User: The target is a STAS/SEC14 domain-containing protein from Sorangium.

Target sequence: MTKPSMLFDTTEHVLIAVHGREPPSDEEWESYMQAAGSLPPTCTKTLVVTAGGGPNAKQRASINDYVSKTALTVAICTDALLVRQIGTALSWFNPRVKAFRGSDVVAALRYLEITGPEAAEVQHKVTKMRLEIEGRPSRAPR

Starting minibinder: MISLSELMRELLGLLREIERTHPDQNVRDIGRELVEKVMKIKDPEEQYKRMYDMREIFKDILNQ

Folding the sequences together gives this model.
Amino acid sequence: MTKPSMLFDTTEHVLIAVHGREPPSDEEWESYMQAAGSLPPTCTKTLVVTAGGGPNAKQRASINDYVSKTALTVAICTDALLVRQIGTALSWFNPRVKAFRGSDVVAALRYLEITGPEAAEVQHKVTKMRLEIEGRPSRAPR
Amino acid sequence: MISLSELMRELLGLLREIERTHPDQNVRDIGRELVEKVMKIKDPEEQYKRMYDMREIFKDILNQ
């Protein structure tokens, strides 16, 4: 009820997705897909920040059903080594996808060509959403 | 040094092991999806290079 697996937000040019350790619920994913489908054409950048979670196979397949923006540029930030390696492998098949370390949100935004006040806004929203996801009692520090 | 067919056999063996033993269903599913994509690469030199790199990623997945 108050324990999200995924949150999202937007700025003028960026769709921001923040994941915890689990795939999103189907409801969370559908809400995210509806938001993505409603974005103005100028919002062509996606920043994904994840603690290790991300869409499951069914959810990934659903992207094809909603995407009118096949030319999206995607940066994925994570300290989960496995997810970063998977992101690197995905970039072999889509040159618009690139993986970064979880501490490298600034570098990811530079890759997305997002600077100035919008970059600061994105960083603020990422921080806020990460705090909301990690506020769960089950999140162990360390 | 190893042939494409030998590299393919090793990669498919690693995929089978990931599918059999990895605790995260999403990792198992992504592993298969990635192998399917590599199999569709048309350029044999590029295919070999990506299969080699994917084999190393799969070894890392299994060794965590």

All structures and binding effects here are computed, and only experiments could confirm them. What does Val38Ile do in the binder?

Expert: Predicted binding is about the same, so the starting design remains the current lead. Val38, in helix 2, rests against the target's Phe93, and the slightly larger isoleucine does likewise. The binder's Leu34 also reaches that ring, without evident benefit.

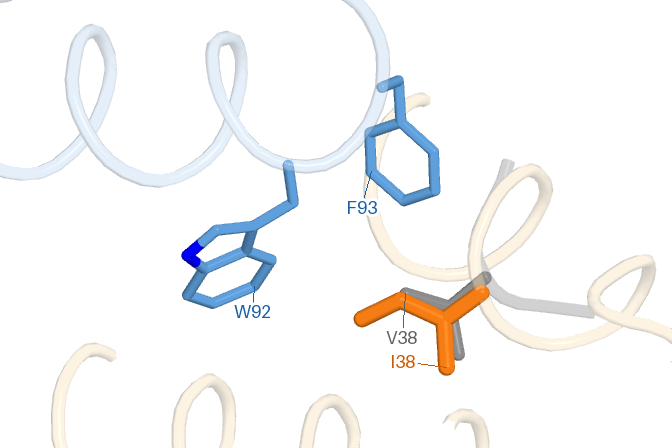
Val38Ile beside the target's Trp92 and Phe93, with the old side chain gray, the new one orange and target residues blue. Dashes in these pictures mark polar contacts in a single prediction; a bond that most other predictions lack is treated as absent in the text.

User: What about Ile30Leu/Gly31Ala/Ile57Leu?

Expert: This variant comes out ahead in the prediction and becomes the current lead. In helix 3, Leu57 keeps isoleucine's contacts with the target's Gln85 and Trp92, adding Thr88, Ala89 and a backbone hydrogen bond to Gln85. In helix 2, position 30 trades the target's Arg60 for Val83 while keeping Ile86, which Ala31 now grazes. The binder shifts, and its Asp60 loses a hydrogen bond to the target's Gln85.

Leucine may fit the target helix more snugly, and alanine generally steadies a helix better than glycine, but no single change can take the credit.

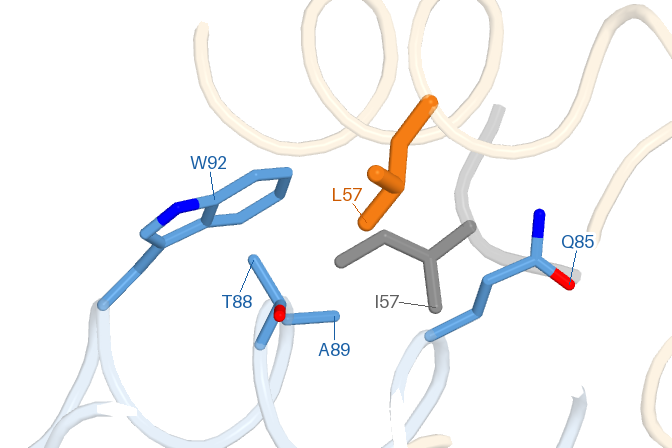
Ile57Leu among the target's Gln85, Thr88, Ala89 and Trp92, with the old binder overlaid on the new pose.

User: How does Asp53Asn fare?

Expert: It leaves predicted binding essentially unchanged and is not kept. Both side chains lie against the target's Trp92 from helix 3, so the charge seems to matter little in this design.

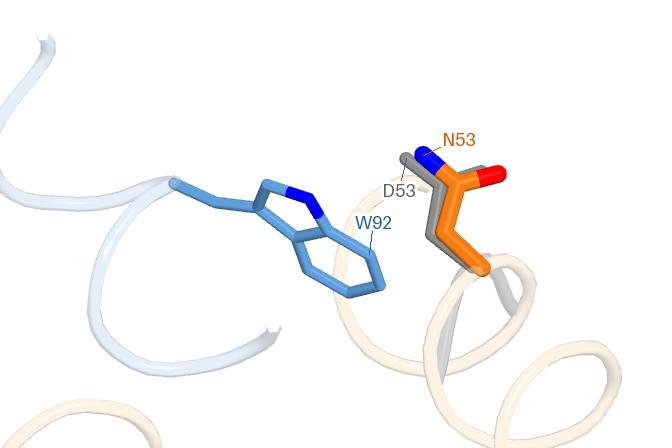
Asp53Asn next to the target's Trp92.

User: And Asn26Tyr/Ala31Leu/Leu34Phe?

Expert: Predicted binding is weaker, so these helix 2 changes are dropped. Asn26 hydrogen-bonds to the target's Arg60 and to the backbone of Gly52 and Gly53, whereas tyrosine merely leans on Arg60. Position 31 loses its light touch on the target's Ile86, and position 34 exchanges Ile86 for Phe93 as the binder moves. A small amide plausibly suits the exposed backbone of that glycine-rich loop, though any of the bulkier residues could be responsible.

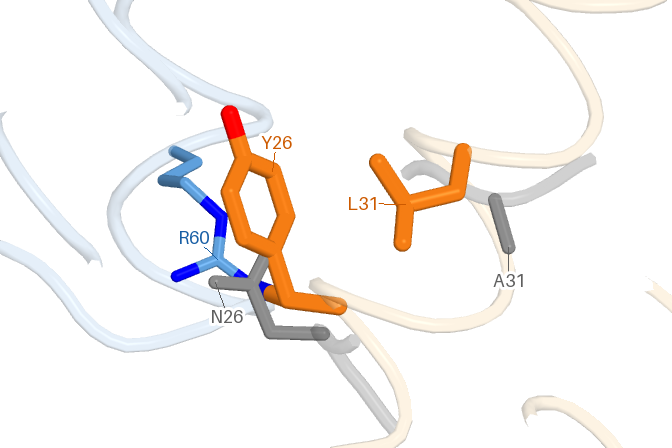
Asn26Tyr/Ala31Leu near the target's Arg60, with the old binder overlaid on the new pose.

User: What happens with Leu30Tyr?

Expert: It is predicted to improve binding, making this the current lead. Leucine touches the target's Val83 and Ile86, while tyrosine touches Ile86 and Arg60. The binder resettles, bringing its Leu34 and Met54 against the target's Phe93 and taking its Ile18 off the target's Leu82. Aromatic rings can pair well with arginine, but the gain could also come from the new placement.

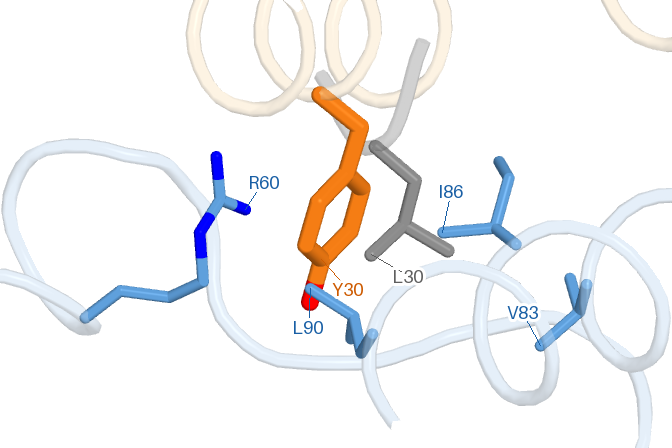
Leu30Tyr among the target's Arg60, Val83, Ile86 and Leu90.

User: What does Glu33Ile/Leu34Ser/Lys37Val/Asp60Gln do?

Expert: It comes out far behind in the prediction and is discarded. The variant cannot be placed reliably on the target, so only the old contacts offer clues. Glu33 forms a salt bridge with the target's Arg60, Leu34 covers its Ala89, Leu90 and Phe93, Lys37 lies along its Phe93, and Asp60 skims its Gln85. Removing both a charge pair and hydrophobic cover from helix 2 is a likely cause.

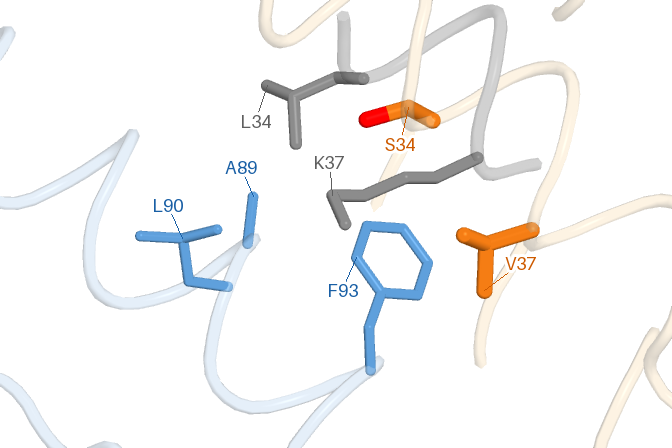
Leu34Ser/Lys37Val by the target's Ala89, Leu90 and Phe93.

User: How about Met8Ile/Val38Ile/Ile41Leu?

Expert: Predicted binding is much weaker, and the current lead stands. Position 8, in helix 1, has no lasting target contact either way. Loop residue 41 still meets the target's Phe93, but Ile38 only brushes the ring that valine sits against. Elsewhere, the binder's Asn26 loses its hydrogen bond to the target's Arg60. The individual effects cannot be separated from this variant alone.

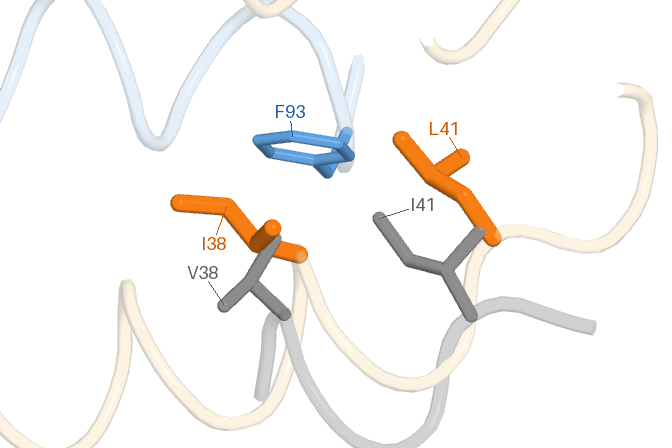
Val38Ile/Ile41Leu around the target's Phe93.

User: And Ser3Gly/Met54Ser?

Expert: The pair is predicted to impair binding severely and is not kept. No dependable bound arrangement emerges. Met54, in helix 3, spans the target's Trp92 and Phe93, and a short, polar serine probably cannot cover those rings. Ser3, in the opening loop, has no regular target contact, although glycine there could also contribute.

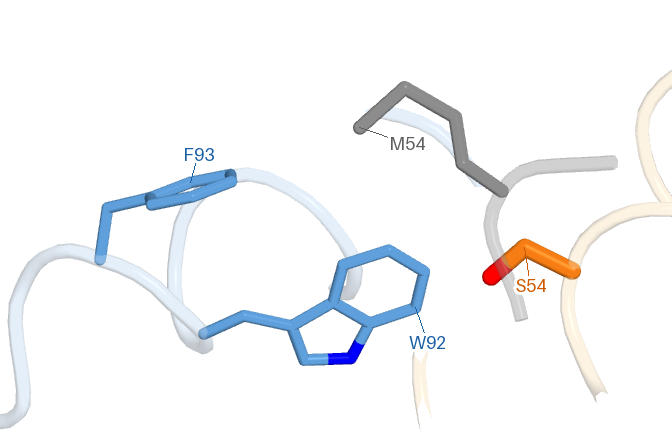
Met54Ser beside the target's Trp92 and Phe93, with the variant overlaid on the earlier design's pose.

User: What does Val38Ile alone do in the current lead?

Expert: Here it falls far behind in the prediction, so valine stays. Contact with the target's Phe93 becomes marginal, and the binder's Asp29 and Ile61 leave the target's Ala57 and Leu82, respectively. Other contacts form, so the size of the drop is not fully explained. Since the same change is neutral in the starting design, tolerance for the extra carbon apparently depends on the surrounding sequence.

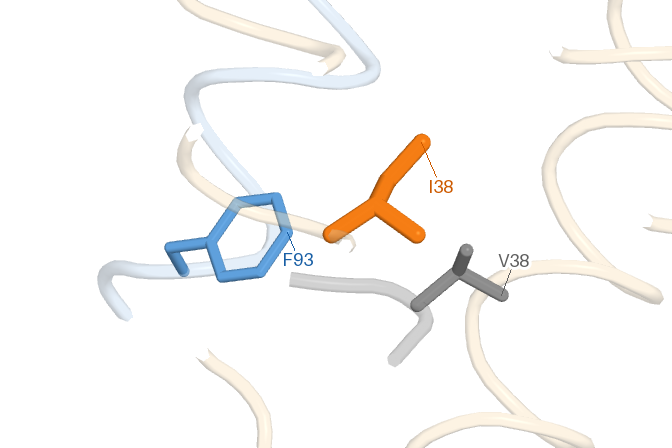
Val38Ile next to the target's Phe93.

User: What about Asp29Glu/Val38Glu/Leu57Met/Ile61Tyr?

Expert: Predicted binding is far weaker, leaving the current lead in place. The original residues touch the target's Ala57, Phe93, Gln85 and Leu82, respectively, but the variant's placement is too uncertain to describe. A charged glutamate beside the target's Phe93 may be costly, as may reshaping the helix 3 contacts at 57 and 61.

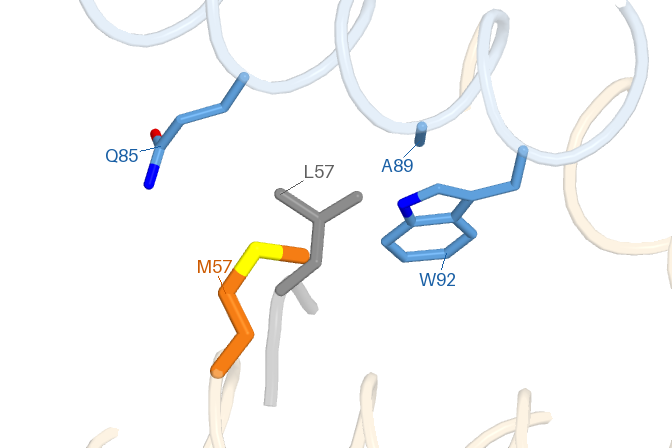
Leu57Met near the target's Gln85, Ala89 and Trp92, with the variant overlaid on the earlier design's pose.

User: How does Lys37Ala/Arg50Val/Met54Asp turn out?

Expert: It is predicted to impair binding greatly and is set aside, with no trustworthy complex to inspect. In the current lead, Lys37 lies against the target's Phe93, Arg50 against its Trp92, and Met54 against both. Lysine and arginine offer long carbon stretches despite their charged tips. Shortening all three probably uncovers the rings, while aspartate brings a charge to a greasy surface.

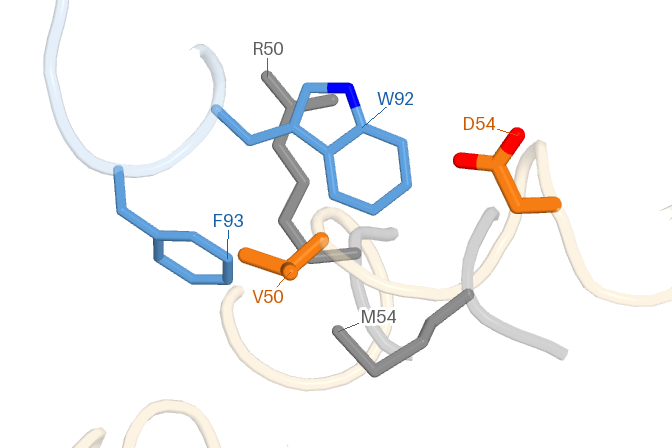
Arg50Val/Met54Asp by the target's Trp92 and Phe93, with the variant overlaid on the earlier design's pose.

User: And Tyr30Leu/Ile41Leu/Lys49Arg/Arg50Met?

Expert: Predicted binding is stronger, and this variant becomes the current lead. Leu30 keeps tyrosine's contacts with the target's Arg60 and Ile86 and adds Val83. Met50 reaches the target's Trp92 and Phe93, where arginine meets only Trp92. Leu41 stays on that Phe93, and position 49 remains outside the interface.

The binder also repositions: its Ile18 replaces its Ile61 against the target's Leu82, and its Asn26 swaps a hydrogen bond from the target's Pro55 backbone to that of Gly52. Uncharged, flexible methionine may suit the rings, but no change is isolated, so this does not show that leucine beats tyrosine at 30.

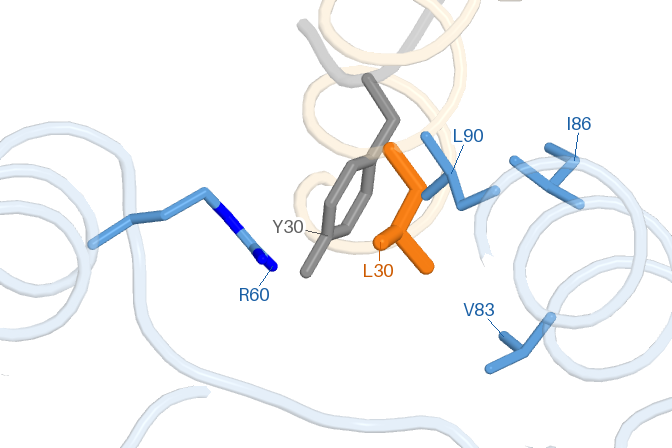
Tyr30Leu among the target's Arg60, Val83, Ile86 and Leu90.

User: What does Leu57Asp do?

Expert: It comes out far behind in the prediction, so leucine is retained. Leu57 nestles among the target's Gln85, Thr88, Ala89 and Trp92, while the aspartate variant finds no reliable position. Burying a short, charged side chain there would probably sacrifice packing and cost the aspartate its surrounding water.

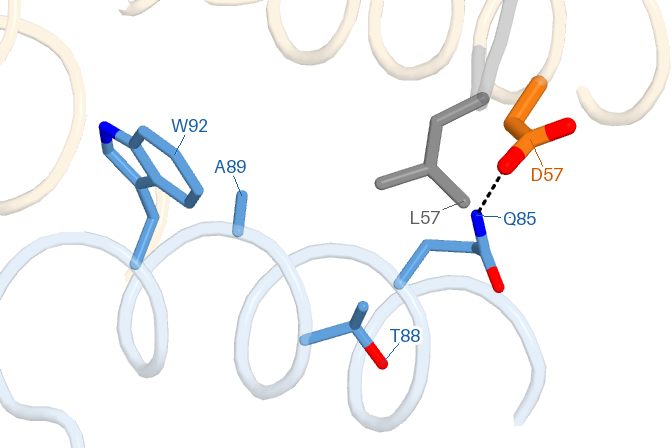
Leu57Asp among the target's Gln85, Thr88, Ala89 and Trp92.

User: How about Leu41Val?

Expert: Predicted binding is much weaker, and Leu41 stays. Valine still touches the target's Phe93, but the binder shifts. Its Ile18 leaves the target's Leu82 and its Asn26 loses the hydrogen bond to the target's Gly52, while other contacts appear. Valine's shorter reach may matter, but a similar rearrangement accompanies the favorable Leu30Tyr change, so contacts alone do not explain the loss.

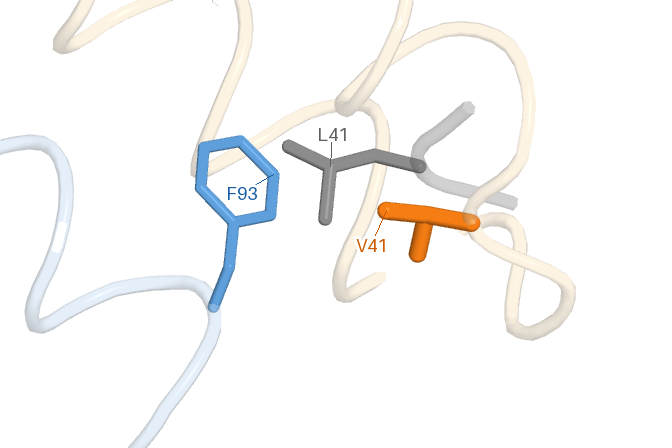
Leu41Val beside the target's Phe93.

User: And Leu30Phe?

Expert: This change is predicted to impair binding sharply and is dropped. Phenylalanine keeps the target's Arg60 and Ile86 but trades Val83 for Leu90, and the binder's Ile18 and Asn26 lose the same contacts as with Leu41Val. Ring size alone is an unlikely explanation, given tyrosine's earlier advantage. The missing hydroxyl or the different surrounding sequence could be the reason.

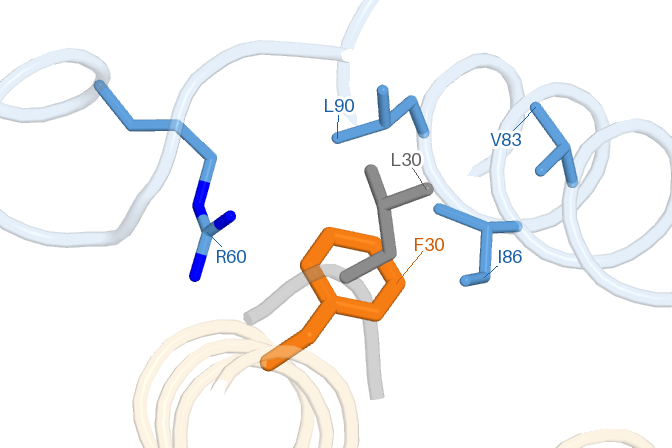
Leu30Phe among the target's Arg60, Val83, Ile86 and Leu90.

User: What happens with Ser3Asn/Asp53Asn?

Expert: The pair comes out ahead in the prediction and is carried forward as the current lead. Position 3 still makes no consistent target contact, and position 53 still rests on the target's Trp92. The binder's Met54 regains the target's Phe93, which may help. Because Asp53Asn alone is neutral in an earlier design, the gain could reflect Asn3, the newer context or both.

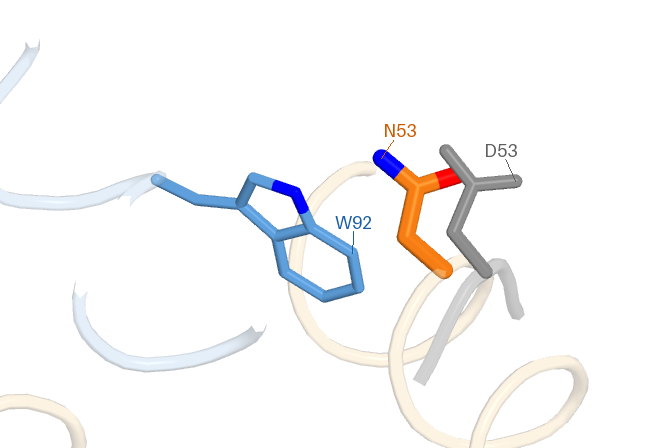
Asp53Asn against the target's Trp92.

User: How does Gln25Asp/Asn53Ile/Met54Leu fare?

Expert: Predicted binding is far weaker, so the current lead holds. No credible bound structure is available. Gln25, in helix 2, touches the target's Pro23 and Asn56 and hydrogen-bonds to its Pro55 backbone; aspartate is shorter and lacks the amide donor. Branched side chains at 53 and 54 may also fit poorly around the target's Trp92, despite being hydrophobic.

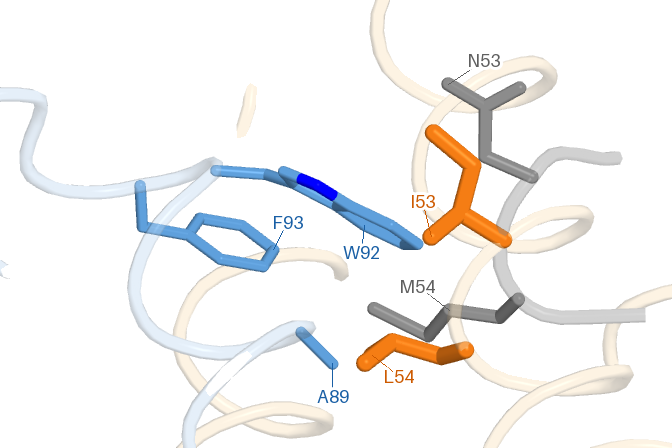
Asn53Ile/Met54Leu near the target's Ala89, Trp92 and Phe93, with the variant overlaid on the earlier design's pose.

User: What about Ile18Trp/Asn26Val/Asn53Trp/Phe58Asn?

Expert: It lands far behind in the prediction and is not adopted. Its placement is again uncertain. Valine cannot reproduce Asn26's side-chain hydrogen bonding at the target's glycine-rich loop, and Asn58 removes a ring that covers the target's Gln85 and Ile86. Tryptophans at 18 and 53 might crowd the target's Leu82 and Trp92, which the smaller residues touch. Any of these could contribute.

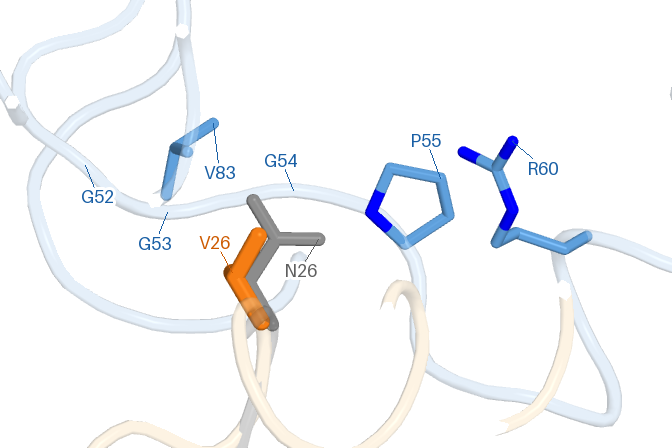
Asn26Val by the target's Gly52, Gly53, Gly54, Pro55, Arg60 and Val83.

User: Which design is best overall, and what does this target want from a binder?

Expert: The best is the current lead, whose predicted binding is far stronger than the starting design's. It carries Ser3Asn/Ile30Leu/Gly31Ala/Ile41Leu/Lys49Arg/Arg50Met/Asp53Asn/Ile57Leu, and its interface is modelled with confidence.

Final sequence: MINLSELMRELLGLLREIERTHPDQNVRDLARELVEKVMKLKDPEEQYRMMYNMRELFKDILNQ

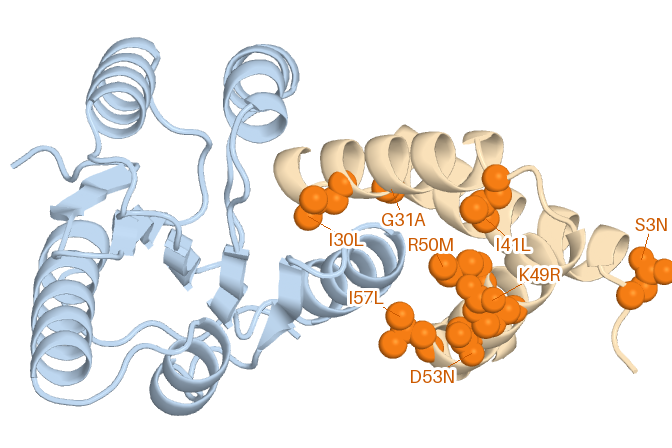
The whole final complex, with the target pale blue, the binder pale orange and side chains that differ from the start as orange spheres.

The predictions favor hydrophobic cover along the target helix from Leu82 to Phe93. The binder's Leu34, Met54 and Leu57 gather around the target's Ala89, while its Leu41, Met50 and long Lys37 help cover the target's Trp92 and Phe93. Its Ile18, Val27 and Phe58 meet the other end of that helix. At binder position 30, leucine and tyrosine each serve in a particular context.

Beside this patch, the predictions favor polar partners: amides at binder positions 25 and 26 for the target's loop backbone, and glutamate at 33 for the target's Arg60. Support for these comes from contacts and combined changes.

Single changes argue most clearly against aspartate at 57, valine at 41, phenylalanine at 30 and, depending on context, isoleucine at 38. Combined changes also caution against small polar residues at 34 or 54. Even a conservative change can move the binder, so each needs reassessing in the design that will carry it.